# A minibinder against a 6-pyruvoyl tetrahydropterin synthase family protein

The target was a 6-pyruvoyl tetrahydropterin synthase family protein from Candidatus Sysuiplasma superficiale. The binding site comprised its N-terminal strand, a nearby loop and parts of two helices. Every structure and outcome described here was computed, and none was measured in an assay.

Target sequence: MKISIDGWETGLRFVAGHFLPSIEKCSRLHGHNYALSIMVEGEPGDGGIVVDFIELKRLAHTLIERIDHRMLLPTAGKSMKITIEGEQYIISFNGKRYVIPQSDVATMPLENISAEELSRYFAQELARGLRAFSNISAVTATISEGKGQEASWEERLR

Starting binder, 65 residues: NDEDIKQFEMPAELLSNQNELVAHIRKHLKPDETIMLIELAGDTLDVTVRDSDGKERIVRFILIQ

At the start, the binder's second strand lay alongside the target's first, with Met36, Ile38 and Leu40 forming backbone hydrogen bonds to target Lys2, Ser4 and Asp6. Binder Ile38, Leu40 and Leu45 touched target Phe53, while the binder's helices met the loop and Ile54. Each design was made from the best so far, the incumbent, and compared with it.

## Design 1: M36Y and I38T

Together, M36Y and I38T were predicted to impair binding severely. Both binder positions had hydrogen-bonded to the target strand, and Ile38 had also rested against target Phe53. Threonine may have been too small and polar for that aromatic neighbour, but the model could not place the binder reliably, and either replacement could have been responsible.

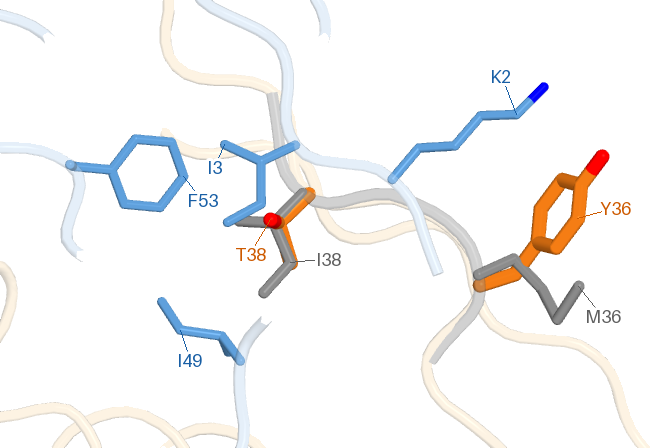
I38T and M36Y near target Lys2, Ile3, Ile49 and Phe53, with old side chains gray, new ones orange and target residues blue. In every panel, a dashed line is a polar contact in that particular model; the text follows the consensus of the predictions, so the two can differ.

## Design 2: Q18L, M36Q and D43K

Combining Q18L, M36Q and D43K gave a predicted gain, and this design became the incumbent. In the binder's second helix, Gln18 had touched target Gly47, Ile49 and Asp52, whereas Leu18 met Ile3 and Ile49, a plausible hydrophobic match. Gln36 kept the backbone bond to target Lys2, and position 43 made no lasting contact before or after.

Binder Leu15 gained a backbone hydrogen bond and side-chain contact with target Phe53, and Ser16 reached target Ile54, although Val22 left target Gly48. Leu18 was the most suggestive replacement, but its contribution was not isolated.

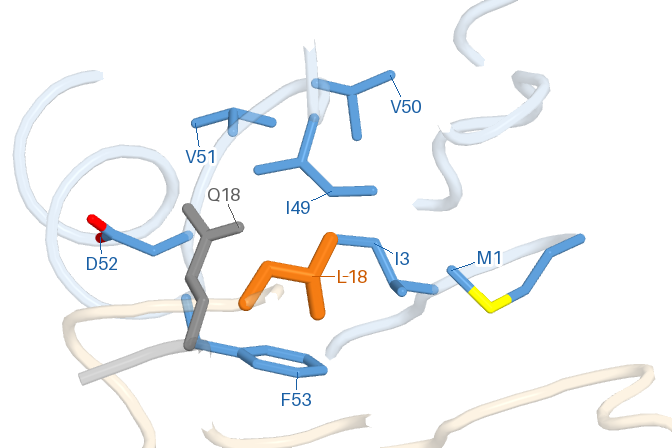
Q18L among target Met1, Ile3, Ile49, Val50, Asp52 and Phe53.

## Design 3: N19W, I38Y and L40I

N19W, I38Y and L40I were predicted to be highly damaging as a set. Binder Asn19 had only grazed target Gly47, but Ile38 had fitted against target Ile3 and Phe53, and Leu40 against Ile5 and Phe53. A bulky tyrosine and a differently branched isoleucine may have spoiled that fit, though no dependable complex emerged to show it.

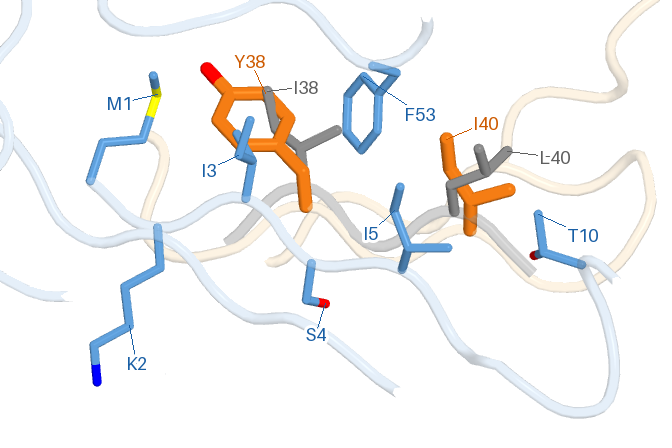
L40I and I38Y, laid onto the incumbent's pose, near target Ile3, Ile5, Thr10 and Phe53.

## Design 4: L18N and I38V

The design carrying L18N and I38V underperformed in silico. Polar Asn18 lost target Ile3 and took up the contacts glutamine had made, with Gly47, Ile49 and Asp52. Val38, one carbon shorter than isoleucine, kept its backbone bonds and target Phe53 but also lost Ile3.

Binder Leu15 gave up its hydrogen bond, Ser16 left target Ile54 and Leu40 left target Ile5. New contacts from binder Val22 and Glu39 did not compensate, suggesting that hydrophobic cover over the target strand mattered more.

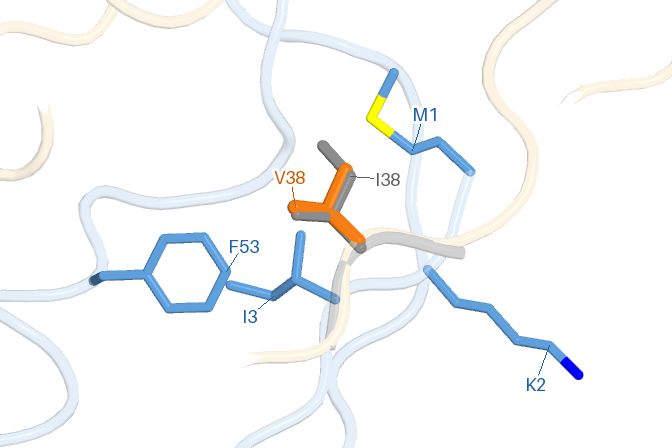
I38V beside target Met1, Lys2, Ile3 and Phe53.

## Design 5: L18K and L40F

L18K with L40F produced a large predicted loss and no trustworthy binding arrangement. Lysine brought a charge to where binder Leu18 had met two target isoleucines. Phenylalanine kept position 40 hydrophobic, but its rigid ring may not have fitted against target Ile5 and Phe53.

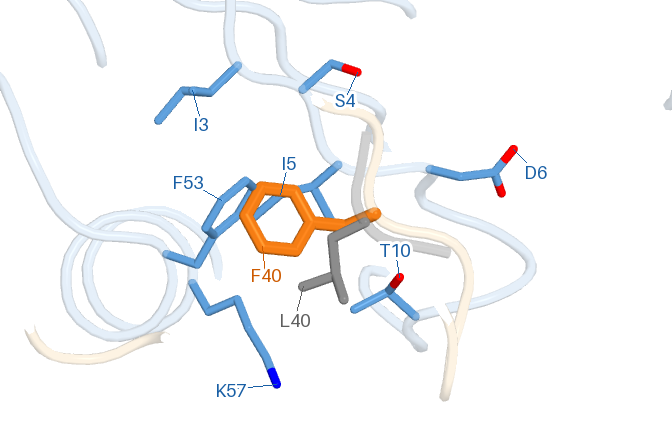
L40F, superposed on the incumbent's pose, near target Ile5, Thr10, Phe53 and Lys57.

## Design 6: S16G, L21M and V22I

The helical replacements S16G, L21M and V22I were predicted to be strongly deleterious. The original binder residues had touched target Ile54, Phe53 and Met1, respectively. Glycine removes a side chain and tends to loosen helices, and methionine is more flexible than leucine. With the binder's placement uncertain, however, the cause remained open.

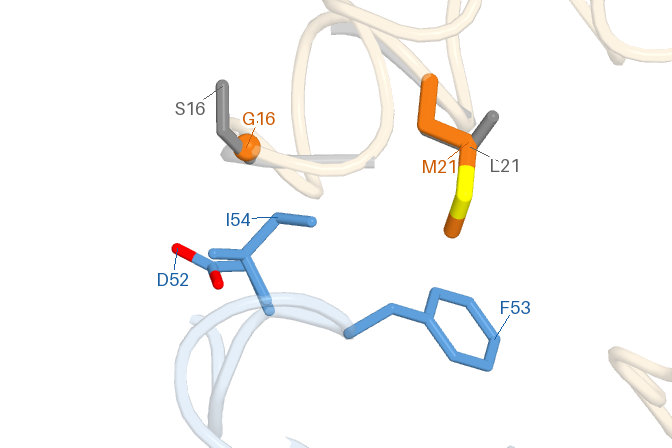
S16G and L21M, laid onto the incumbent's pose, beside target Asp52, Phe53 and Ile54.

## Design 7: L21N and E39D

With L21N and E39D, the design underperformed badly in silico, and its position on the target was unresolved. Binder Leu21 had leaned on target Phe53, while Glu39 had only brushed target Ser4. Putting a polar amide against the aromatic ring seemed the likelier problem, although shortening the acid may have contributed.

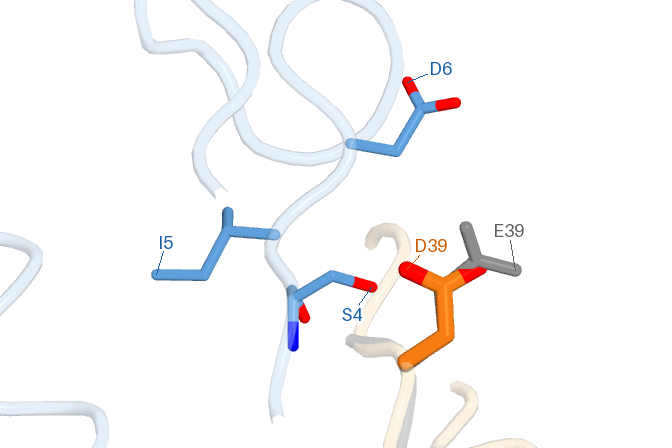
E39D, overlaid on the incumbent's pose, near target Ser4, Ile5 and Asp6.

## Design 8: L37A and L40N

L37A and L40N were predicted to impair binding greatly. Binder Ala37 retained only a faint contact with target Lys2, where leucine had covered Lys2 and Ile3. Asn40 kept the backbone bonds and still met target Ile5 and Phe53, but offered them a polar group. Binder Ser16, Ala41 and Gly42 lost their holds on target Ile54, Glu9 and Thr10, respectively. Strand pairing alone appeared insufficient.

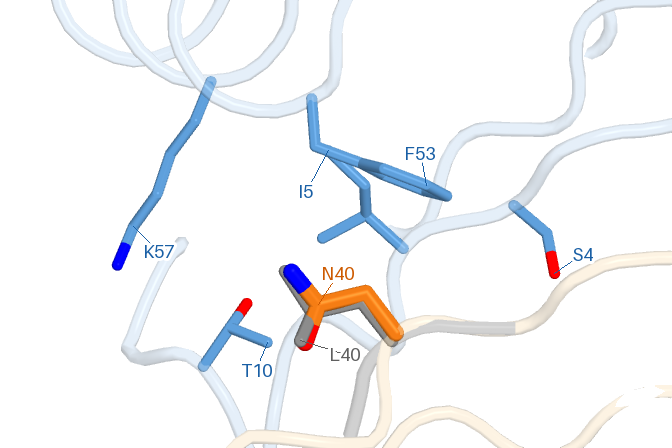
L40N near target Ser4, Ile5, Thr10, Phe53 and Lys57.

## Design 9: L18W, L37Y and E39N

A steep predicted loss followed L18W, L37Y and E39N. Binder Trp18 spread across target Met1, Ile3 and Gly48 to Val50. Tyr37 kept leucine's contacts, and both it and Asn39 hydrogen-bonded to target Ser4. Only binder Ser16 lost its partner, target Ile54, so the contacts did not readily explain the result.

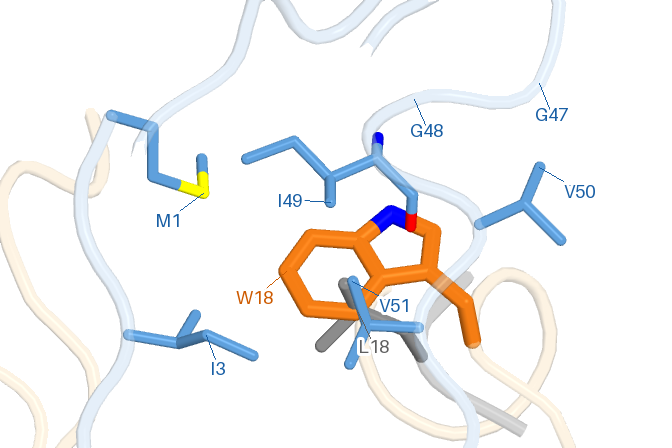
L18W beside target Met1, Ile3 and the loop from Gly47 to Val51.

## Design 10: N17Q and L37Y

The pair N17Q and L37Y was predicted to be very damaging. Binder position 17 lost its marginal contact with target Asp52, and Tyr37 again hydrogen-bonded to target Ser4. Binder Leu18 and Val22 gained loop contacts, but Leu15 lost its bond to target Phe53, Ser16 left Ile54 and Ile38 left Ile3. Tyrosine, shared with design 9, may have shifted the binder at a cost exceeding its new bond's value.

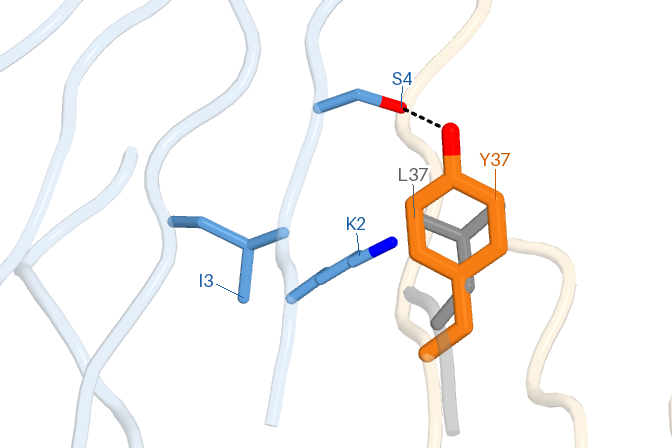
L37Y against target Lys2, Ile3 and Ser4.

## Design 11: I38V, A41E and G42R

Introducing I38V, A41E and G42R was predicted to be severely deleterious, and no reliable complex was obtained. Besides shortening binder residue 38, it put an acid where Ala41 had touched target Glu9, inviting repulsion. Arginine may also have restricted the loop backbone through which binder Gly42 had bonded to target Thr10.

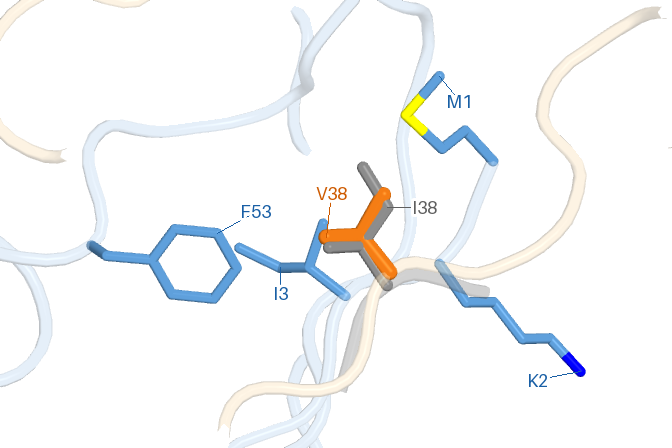
I38V with target Met1, Lys2, Ile3 and Phe53.

## Design 12: L18E and L40P

L18E and L40P brought a major predicted loss, leaving the binding mode undefined. Glutamate placed a charge at a binder position facing target Ile3 and Ile49. Proline lacks a backbone amide hydrogen and suits strands poorly, so it probably disrupted the pairing Leu40 had made with target Ser4 and Asp6.

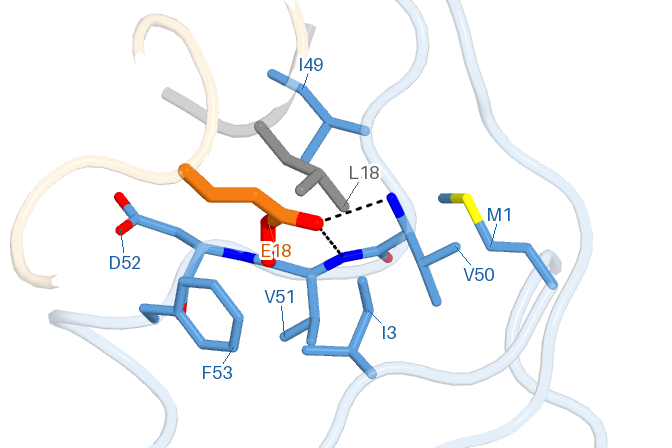
L18E, laid onto the incumbent's pose, near target Ile3, Ile49, Asp52 and Phe53.

## Design 13: L18F, N19D and I38V

The combination of L18F, N19D and I38V fell far short of the incumbent in silico, with no credible placement. Binder Phe18 may have been too bulky against target Ile3 and Ile49, Asp19 added charge near target Gly47, and Val38 had less reach toward Ile3. Their effects could not be separated.

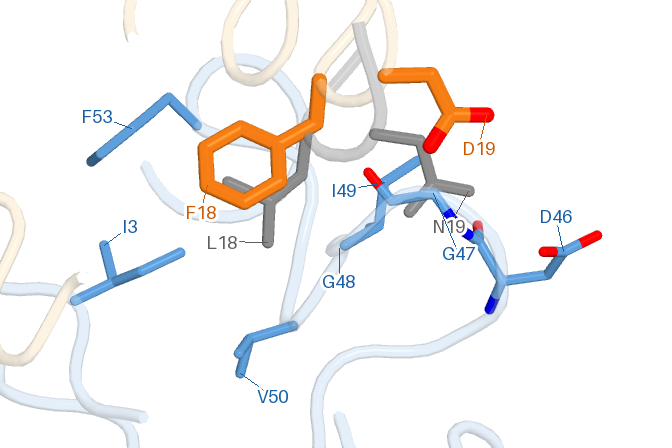
L18F and N19D, superposed on the incumbent's pose, near target Ile3, Phe53 and Asp46 to Val50.

## Design 14: L37A and E39D

L37A with E39D was predicted to impair binding. Binder Ala37 merely skimmed target Met1 and Lys2, giving up Ile3, while Asp39 gained a hydrogen bond to target Ser4. That bond apparently could not repay the lost packing. The loss was milder than in designs 7 and 8, which each shared one replacement, casting suspicion on their asparagines at positions 21 and 40.

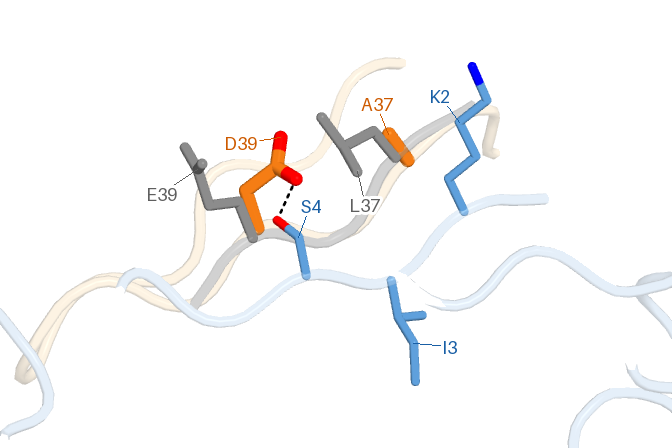
L37A and E39D alongside target Lys2, Ile3 and Ser4.

## Design 15: V22I and E39L

V22I and E39L were predicted to improve binding, and the design replaced the incumbent. Binder Ile22 kept valine's contact with target Met1 and extended to Pro44. Leu39 settled against target Ser4, which glutamate had scarcely reached. Added nonpolar contact may explain the gain, though neither replacement was tested alone. V22I had also appeared in design 6, so that loss more likely involved S16G or L21M.

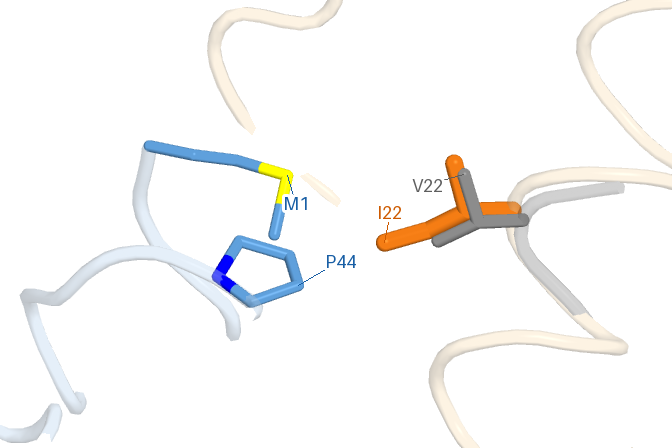
V22I beside target Met1 and Pro44.

## Design 16: I35M, Q36W and I38V

Together, I35M, Q36W and I38V were predicted to be heavily damaging, and the model found no convincing complex. Binder Ile35 had touched target Met1, Gln36 had paired with Lys2, and Ile38 had covered Ile3 and Phe53. All four designs containing Val38 underperformed, consistent with a preference for isoleucine, though each carried other replacements.

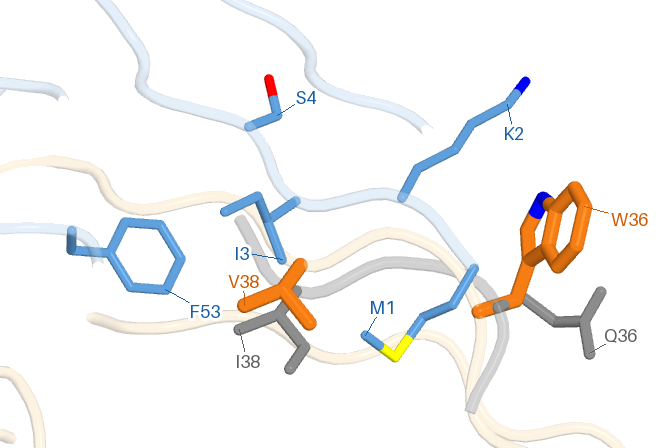
Q36W and I38V, laid onto the incumbent's pose, near target Met1 to Ser4 and Phe53.

## The final design

Design 15 was the best overall, carrying Q18L, V22I, M36Q, E39L and D43K. It far outperformed the starting binder in silico, and its interface was predicted with confidence.

Final sequence: NDEDIKQFEMPAELLSNLNELIAHIRKHLKPDETIQLILLAGKTLDVTVRDSDGKERIVRFILIQ

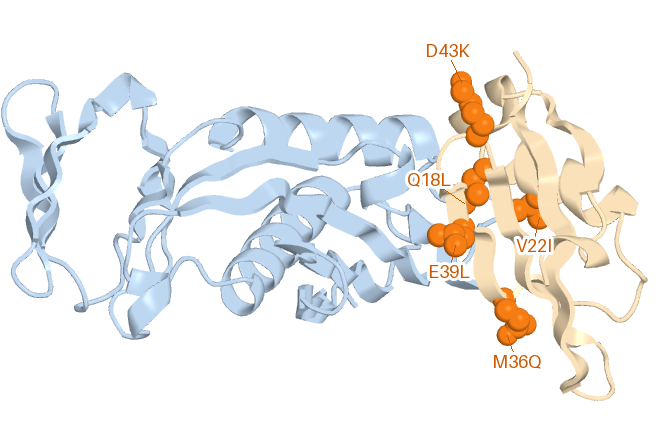
The final complex, with the target pale blue, the binder pale orange and side chains that differ from the start as orange spheres.

## What this target wants from a binder

The predictions favored a binder strand paired through positions 36, 38 and 40 with target Lys2, Ser4 and Asp6, and further backbone bonds from positions 40 and 42 to target Thr10. Medium-sized aliphatic side chains suited this strand: Ile35 against target Met1, Leu37 against Lys2 and Ile3, Ile38 against Ile3 and Phe53, Leu39 against Ser4, and Leu40 against Ile5 and Phe53.

From the rest of the binder, they favored Leu15, Leu21 and Leu45 around target Phe53, Ser16 by Ile54, Leu18 against Ile3 and Val50, and Ile22 against Met1 and Pro44. Small residues at 41 and 42 were retained.

The predictions disfavored designs with polar, charged or aromatic residues at binder positions 18, 38 or 40, proline at 40, shortened side chains at 37 or 38, or tyrosine at 37. Side-chain hydrogen bonds to target Ser4 rescued no design. Because replacements always came in groups, these preferences remained inferences from computed patterns.